# Side-chain substitutions in a nanobody directed at a DUF86 domain-containing protein

The target, a DUF86 domain-containing protein, has the sequence: MPRSDSERLEDALAAAQAAVSFAGALTLDELRADHLTLAALKYELLVLGEAVGGLSDSVRQSAPDLPWSQLRGLRNVVTHEYFRVSPSILHQVVTVDLPALIPRLDVLLDERQRYA

The starting nanobody (VHH) has the sequence: QVQLQESGGGLVQPGGSLRLSCAASGSTISTYTMGWYRQPPGKQREWVATIASGGGTKYADSVKGRFAISRDNAKNTVYLQMNDLKPEDTAVYYCNARLLLSESWGQGTQVTVSS

The two are predicted to dock like this:
Amino acid sequence: MPRSDSERLEDALAAAQAAVSFAGALTLDELRADHLTLAALKYELLVLGEAVGGLSDSVRQSAPDLPWSQLRGLRNVVTHEYFRVSPSILHQVVTVDLPALIPRLDVLLDERQRYA
Amino acid sequence: QVQLQESGGGLVQPGGSLRLSCAASGSTISTYTMGWYRQPPGKQREWVATIASGGGTKYADSVKGRFAISRDNAKNTVYLQMNDLKPEDTAVYYCNARLLLSESWGQGTQVTVSS
């Protein structure tokens, strides 16, 4: 059975929350020294990008203010432009970007489930 | 992809003021962390100021109290108000936009503080 938009939104939200849970409270110096957590963050960002990449156009059109192209692009950067994925960038992603996006993804998931 | 264009640079006397603008196109900047960097002559590029998507600001110690970063999401533009300019503020100033794993830079605008 193909994964639904709601299931993909759940996957995206869970990956974003896991990344924040892993490293959102770490300092940059702590994260820089934690190679296991850095690898786990890259995996969660890959999952987030894959889940968003599978969403239908109707989901993206219902929330046009979300950064869909940057979300979909996560997998490609992690896999093909790995040299650009520094601990500094990952730290900003988990302390700033994802905390700001998670509530918006949560609202979108609630809306899709409410009308499913 | 965000494209950034700085403007507002120029020649100014010590103690003077300038306001730099960074116009963004290709994407809205409302969720981006925006920043200003500068490269003084013969030196490495250095961070000046950052403004988060939620509006929180941070500044390098050398510019605190003199510079103010702001954003106008409706105009898709970021500003750097520079007051009490000093000769050591002479540099090419670059606008930066960052969101997730995406980063974009402008071409830079020259600021020269000289009598």
């Amino acid at each position: 059975m193909p994964r639904s938009d709601s299931e993909r939104l759940e996957d995206a939200l869970a990956a974003a929350q896991a990344a924040v849970s892993f490293a959102g409270a770490l300092t940059l110096d702590e994260l820089r020294a934690d190679h296991l957590t850095l690898a786990a963050l890259k995996y969660e960002l890959l999952v987030l990008g894959e889940a968003v990449g599978g969403l239908s156009d109707s989901v993206r059109q219902s929330a046009p203010d979300l950064p869909w192209s940057q979300l979909r692009g996560l997998r490609n950067v992690v896999t093909h432009e790995y040299f650009r994925v520094s601990p500094s960038i990952l730290h900003q992603v988990v302390t700033v970007d994802l905390p700001a996006l998670i509530p918006r993804l949560d609202v979108l998931l609630d809306e899709r489930q409410r009308y499913a | 992809q965000v494209q950034l264009q700085e403007s507002g640079g120029g020649l100014v006397q010590p103690g003077g003021s300038l306001r730099l603008s960074c116009a963004a196109s290709g994407s809205t900047i409302s969720t981006y962390t925006m920043g200003w960097y500068r490269q003084p002559p013969g030196k490495q590029r250095e961070w000046v100021a950052t403004i988060a998507s939620g509006g929180g600001t941070k500044y390098a110690d050398s510019v605190k109290g003199r510079f103010a970063i702001s954003r106008d999401n409706a105009k898709n533009t970021v500003y750097l108000q520079m007051n009490d300019l000093k000769p050591e503020d002479t540099a090419v100033y670059y606008c930066n936009a960052r969101l997730l794993l995406s980063e974009s830079w402008g071409q830079g605008t020259q600021v020269t503080v000289s009598s």

The site is mostly helical. Its nonpolar residues include target Leu45, Leu71, Leu74, Val77, Ile89 and Val93, and its polar ones include Gln70, Arg84, Gln92 and Asp97. The binder engages it through CDR1 and CDR3. Residues are numbered sequentially along each chain, without an antibody numbering scheme.

All structures and binding outcomes here come from computational prediction rather than measurement. Each mutant is built on, and compared with, the current lead, which is initially the starting nanobody.

## 1. Ala52→Phe

Binder Ala52, in CDR2, has no steady contact with the target. With Ala52→Phe, predicted binding comes out about equal to that of the current lead. The ring finds no lasting partner either, although binder Thr33 now packs against target Gln92. The extra bulk probably lies too far from the target to matter.

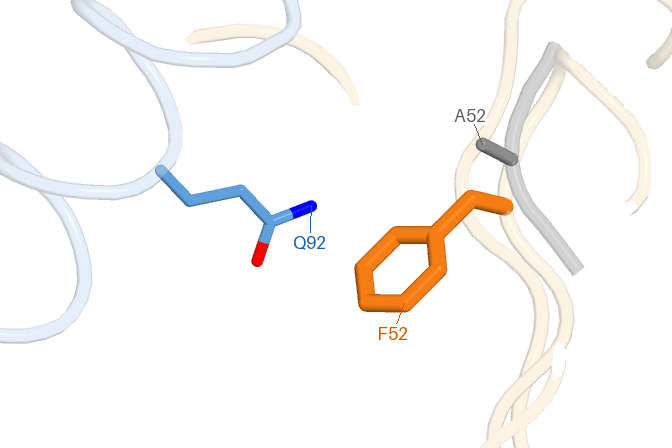
Binder Ala52→Phe with target Gln92, showing the old side chain in gray, the new one in orange and the target in blue. The close-ups each come from a single predicted structure, whose polar contacts are dashed; the text counts only contacts that most of the models share.

## 2. Ser27→Asn

Binder Ser27, in CDR1, also lacks a consistent partner. The Ser27→Asn mutant is predicted to bind much as the current lead does. Asparagine grazes target Gln70, and binder Thr33 again meets target Gln92, but these peripheral contacts seem to add little.

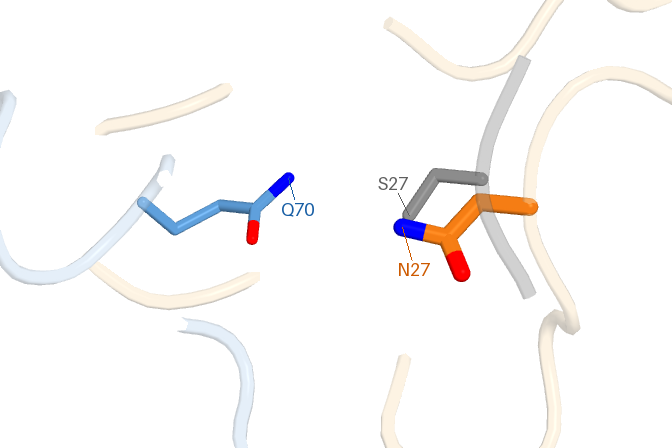
Binder Ser27→Asn with target Gln70.

## 3. Leu99→Arg

Binder Leu99, in CDR3, rests against target Pro67, Gln70 and Asp97. Owing to Leu99→Arg, the predicted interaction is severely undermined. No reliable pose emerges. Although arginine could in principle pair with target Asp97, a long, charged chain probably fits poorly where leucine covered the proline.

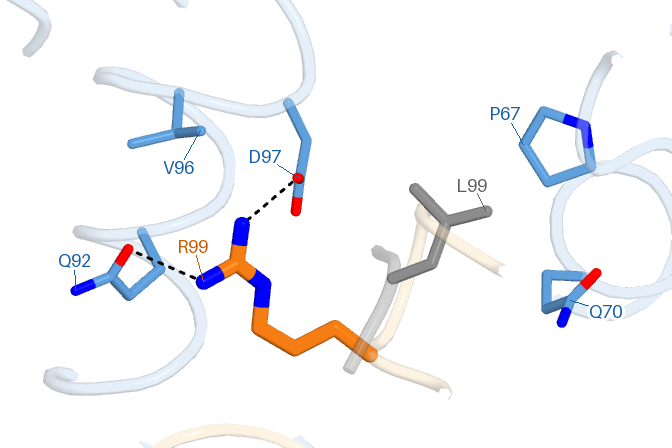
Binder Leu99→Arg with target Pro67, Gln70, Gln92, Val96 and Asp97.

## 4. Leu101→Met

Binder Leu101, in CDR3, contacts target Leu45, Leu74, Val77 and Val85, and its backbone hydrogen-bonds to target Arg84. With Leu101→Met, computed binding is roughly unchanged. Methionine keeps the hydrogen bond and trades target Leu45 for Ile89, apparently an even exchange of nonpolar contacts. The starting design remains the current lead.

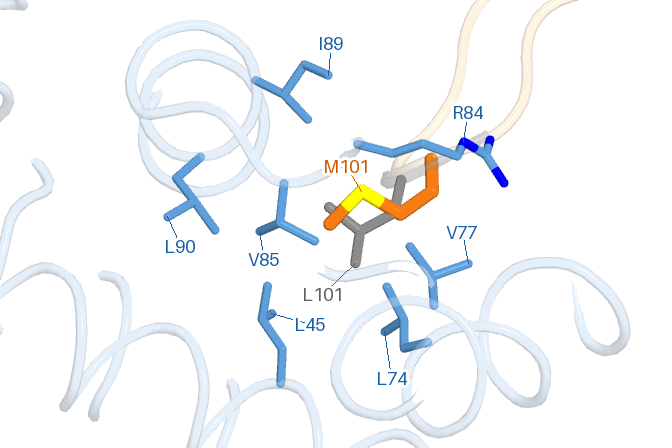
Binder Leu101→Met with target Leu45, Leu74, Val77, Arg84, Val85, Ile89 and Leu90.

## 5. Leu100→Ile

Binder Leu100, in CDR3, sits against target Gln70, Leu71, Leu74 and Leu101, with a backbone hydrogen bond to target Asp97. The Leu100→Ile mutant is a far weaker predicted binder than the current lead. It cannot be placed with confidence. Isoleucine is similarly hydrophobic but branches nearer the backbone, which suggests that shape matters here.

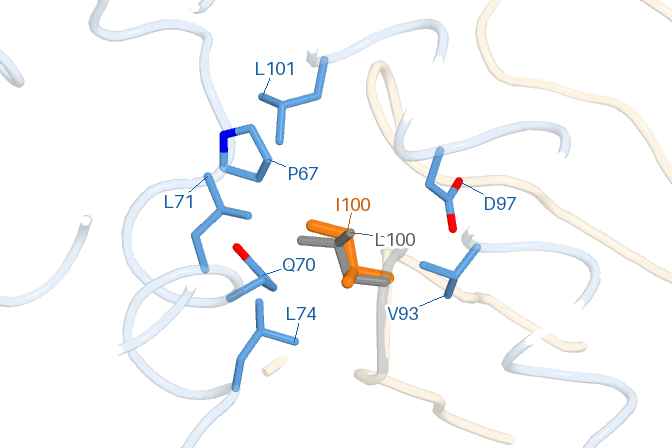
Binder Leu100→Ile with target Pro67, Gln70, Leu71, Leu74, Val93, Asp97 and Leu101.

## 6. Leu99→Ala

This mutation shortens the binder leucine that lies against target Pro67, Gln70 and Asp97. Because of Leu99→Ala, the modelled interaction is weakened. The pose is again uncertain, though the penalty is smaller than with arginine. Alanine probably gives up useful packing without adding the burden of a bulky charge.

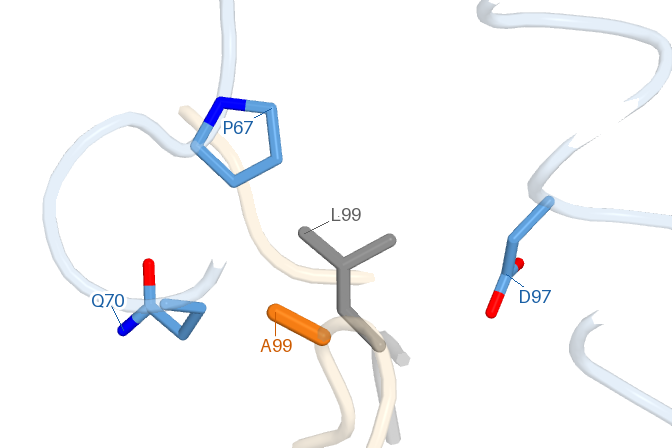
Binder Leu99→Ala with target Pro67, Gln70 and Asp97.

## 7. Glu103→Thr

Binder Glu103, in CDR3, only brushes target Arg84. With Glu103→Thr, predicted binding comes out stronger than for the current lead. Threonine has no steady target contact, but binder Arg98 gains a salt bridge to target Asp97. The benefit therefore seems indirect, perhaps because the glutamate had competed for that arginine. This mutant becomes the current lead.

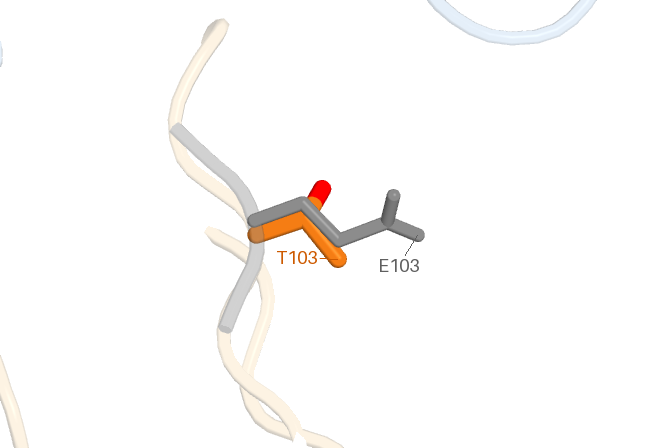
Binder Glu103→Thr, with no target residue close enough to be drawn.

## 8. Thr31→Leu

Binder Thr31, in CDR1, lightly touches target Asp65 and Arg104. The Thr31→Leu mutant is essentially no different from the current lead in predicted binding. Leucine packs against target Pro67, while binder Arg98 loses its packing on target Gln92 and its salt bridge, and binder Leu99 leaves target Gln70. Gain and losses may cancel, and the mutation is not retained.

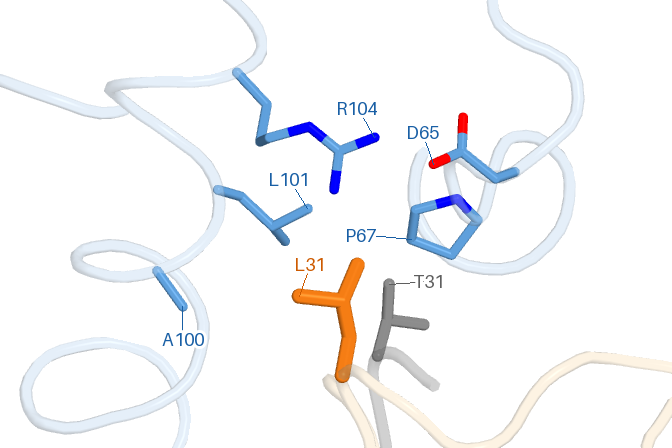
Binder Thr31→Leu with target Asp65, Pro67, Ala100, Leu101 and Arg104.

## 9. Leu101→Phe

In the current lead, binder Leu101 lies among target Leu45, Leu74, Val77 and Val85. Through Leu101→Phe, the predicted interaction is reinforced. Phenylalanine keeps all four partners, adds target Arg84 and Ile89, and makes a backbone hydrogen bond to that arginine. Binder Thr31 also reaches target Leu101, and binder Leu100 reaches target Val93.

The ring probably fills this nonpolar pocket more completely, spanning both target Leu45 and Ile89 where leucine and methionine each reach only one. The current lead now carries both Glu103→Thr and Leu101→Phe.

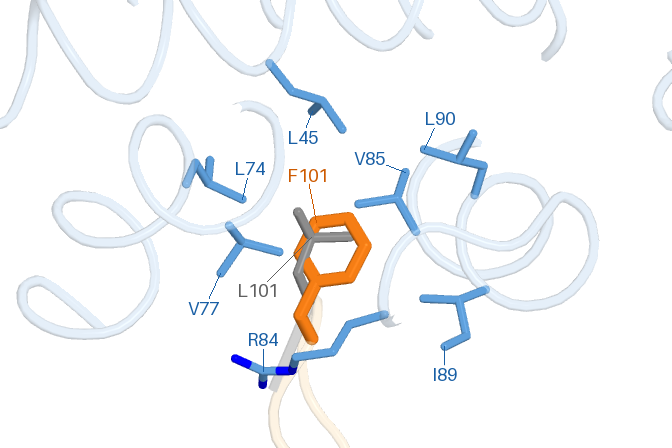
Binder Leu101→Phe with target Leu45, Leu74, Val77, Arg84, Val85, Ile89 and Leu90.

## 10. Ser102→Asp

Binder Ser102, in CDR3, makes glancing contact with target Gln70 and Arg84. With Ser102→Asp, computed binding is weaker than for the current lead. Aspartate packs against and hydrogen-bonds to target Gln70, while binder Thr31 loses target Leu101. The new bond may not repay the cost of stripping water from a carboxylate.

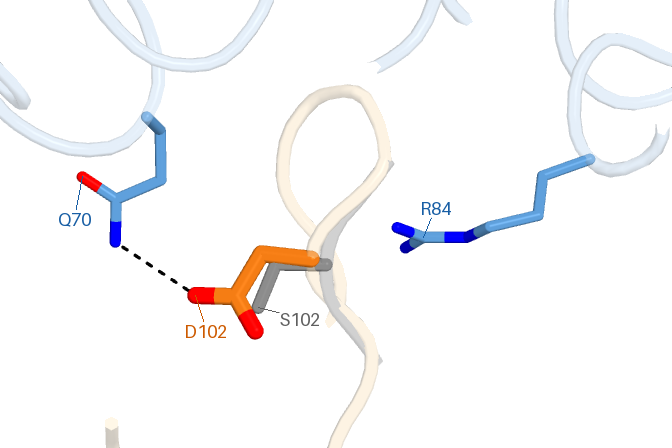
Binder Ser102→Asp with target Gln70 and Arg84.

## 11. Ser102→Arg

Here the same binder serine, beside target Gln70 and Arg84, takes a positive charge. The Ser102→Arg mutant is predicted to bind far more weakly than the current lead. Arginine merely skims target Gln70, and the pose shifts. Binder Thr33, Tyr37 and Lys58 find new partners, but hydrogen bonds from binder Tyr32 to target Gln70 and from binder Arg98 to target Gln92 disappear. Since both charges fare poorly, this position probably suits a small, neutral residue.

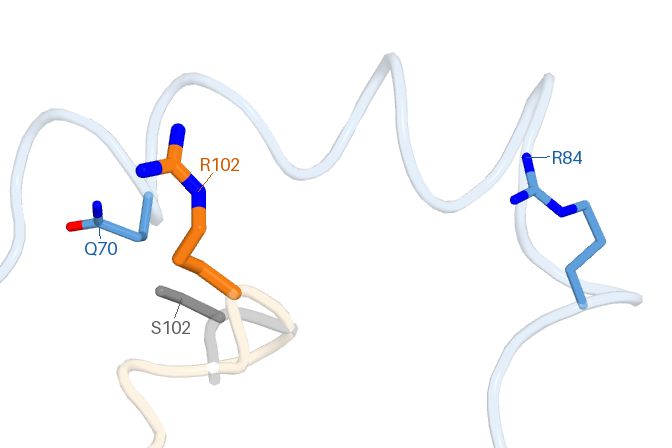
Binder Ser102→Arg with target Gln70 and Arg84.

## 12. Leu100→Ile

This mutation recurs on the current lead, where binder Leu100 contacts target Gln70, Leu71, Leu74, Val93 and Asp97 and keeps its backbone hydrogen bond. Owing to Leu100→Ile, the modelled interaction is greatly undermined. Once more there is no dependable pose. The same result in two backgrounds supports a specific preference for the shape of leucine.

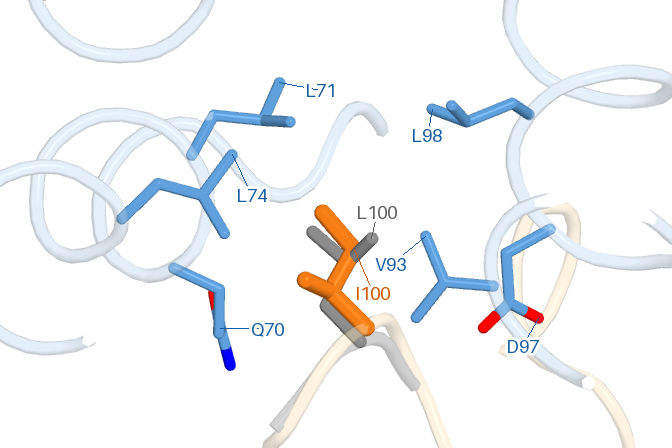
Binder Leu100→Ile with target Gln70, Leu71, Leu74, Val93, Asp97 and Leu98.

## 13. Arg98→Tyr

Binder Arg98, in CDR3, packs against and hydrogen-bonds to target Gln92 and forms the salt bridge with target Asp97. With Arg98→Tyr, predicted binding comes out far weaker than for the current lead. Tyrosine preserves only the packing. New contacts from binder Thr28, Thr31 and Thr33 apparently cannot replace the two polar links.

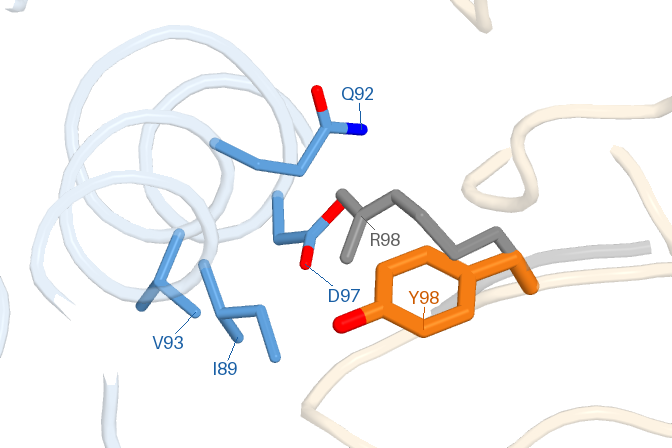
Binder Arg98→Tyr with target Ile89, Gln92, Val93 and Asp97.

## 14. Arg98→Phe

The same binder arginine, linked to target Gln92 and Asp97, is exchanged for a ring without a hydroxyl. The Arg98→Phe mutant is a much weaker predicted binder than the current lead. Phenylalanine likewise only packs against target Gln92, although binder Thr33 hydrogen-bonds to that glutamine and binder Phe101 gains target Val93. Both aromatic mutants point to the value of arginine's polar tip. The salt bridge alone is unlikely to explain this, since Thr31→Leu loses it with no net penalty.

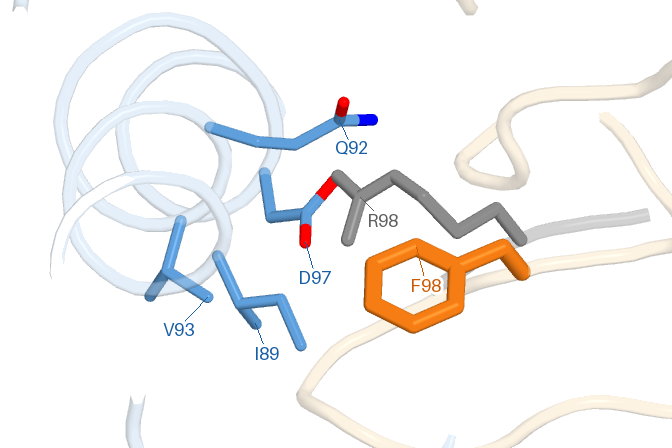
Binder Arg98→Phe with target Ile89, Gln92, Val93 and Asp97.

## 15. Ser30→Asp

Binder Ser30, in CDR1, is in marginal contact with target Asp65 and Arg104. Because of Ser30→Asp, the predicted interaction is sharply weakened. No trustworthy pose is found. Repulsion from target Asp65 may outweigh attraction to Arg104, but such light contacts do not readily explain so large a loss.

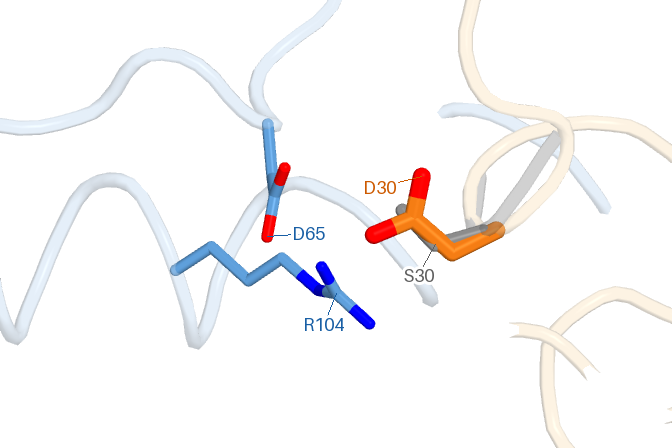
Binder Ser30→Asp, laid onto the earlier design's pose, with target Asp65 and Arg104.

## 16. Thr33→Asp

In the current lead, binder Thr33 of CDR1 just reaches target Val96 and Asp97. With Thr33→Asp, computed binding falls far below that of the current lead. The nanobody adopts a different pose, in which the aspartate only grazes target Gln70. A carboxylate beside target Asp97 plausibly destabilizes the original arrangement.

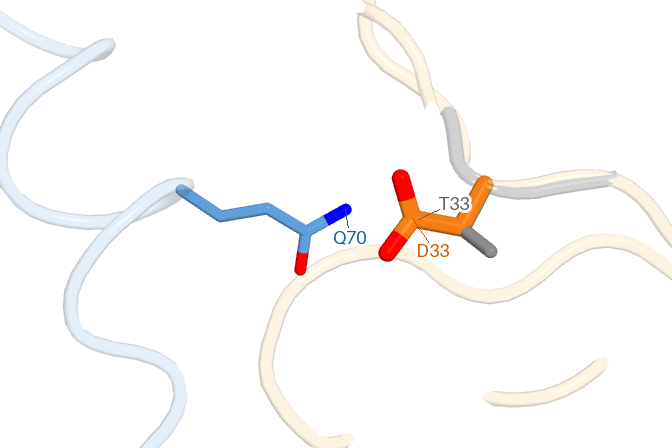
Binder Thr33→Asp with target Gln70, the old binder being laid onto the new pose.

## The resulting design and the preferences of the site

The best design carries Leu101→Phe and Glu103→Thr. It is predicted to bind far better than the starting nanobody, and its modelled interface is moderately confident.

Its sequence is: QVQLQESGGGLVQPGGSLRLSCAASGSTISTYTMGWYRQPPGKQREWVATIASGGGTKYADSVKGRFAISRDNAKNTVYLQMNDLKPEDTAVYYCNARLLFSTSWGQGTQVTVSS

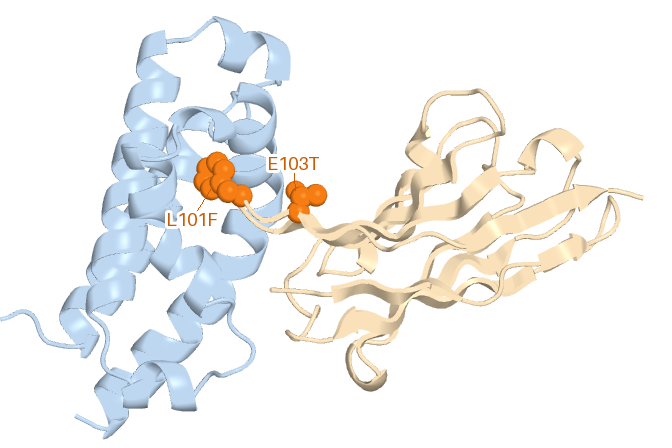
The final complex, with the target in pale blue, the binder in pale orange and the side chains that differ from the start as orange spheres.

The predictions favor an interface carried by binder positions 98 to 101. Position 98 suits arginine, which engages target Gln92 and Asp97. Position 99 suits leucine against target Pro67, and position 100 suits leucine against target Leu71, Leu74 and Val93. Position 101 does best with phenylalanine, in the pocket formed by target Leu45, Leu74, Val77, Val85 and Ile89. Backbone hydrogen bonds to target Asp97 and Arg84 accompany this packing, as does the bond from binder Tyr32 to target Gln70.

Around this core, the predictions favor small, uncharged binder residues: serine at 30 and 102, and threonine at 33 and 103. They argue against aromatic rings at 98, alanine or arginine at 99, isoleucine at 100, aspartate at 30 or 33, and either charge at 102.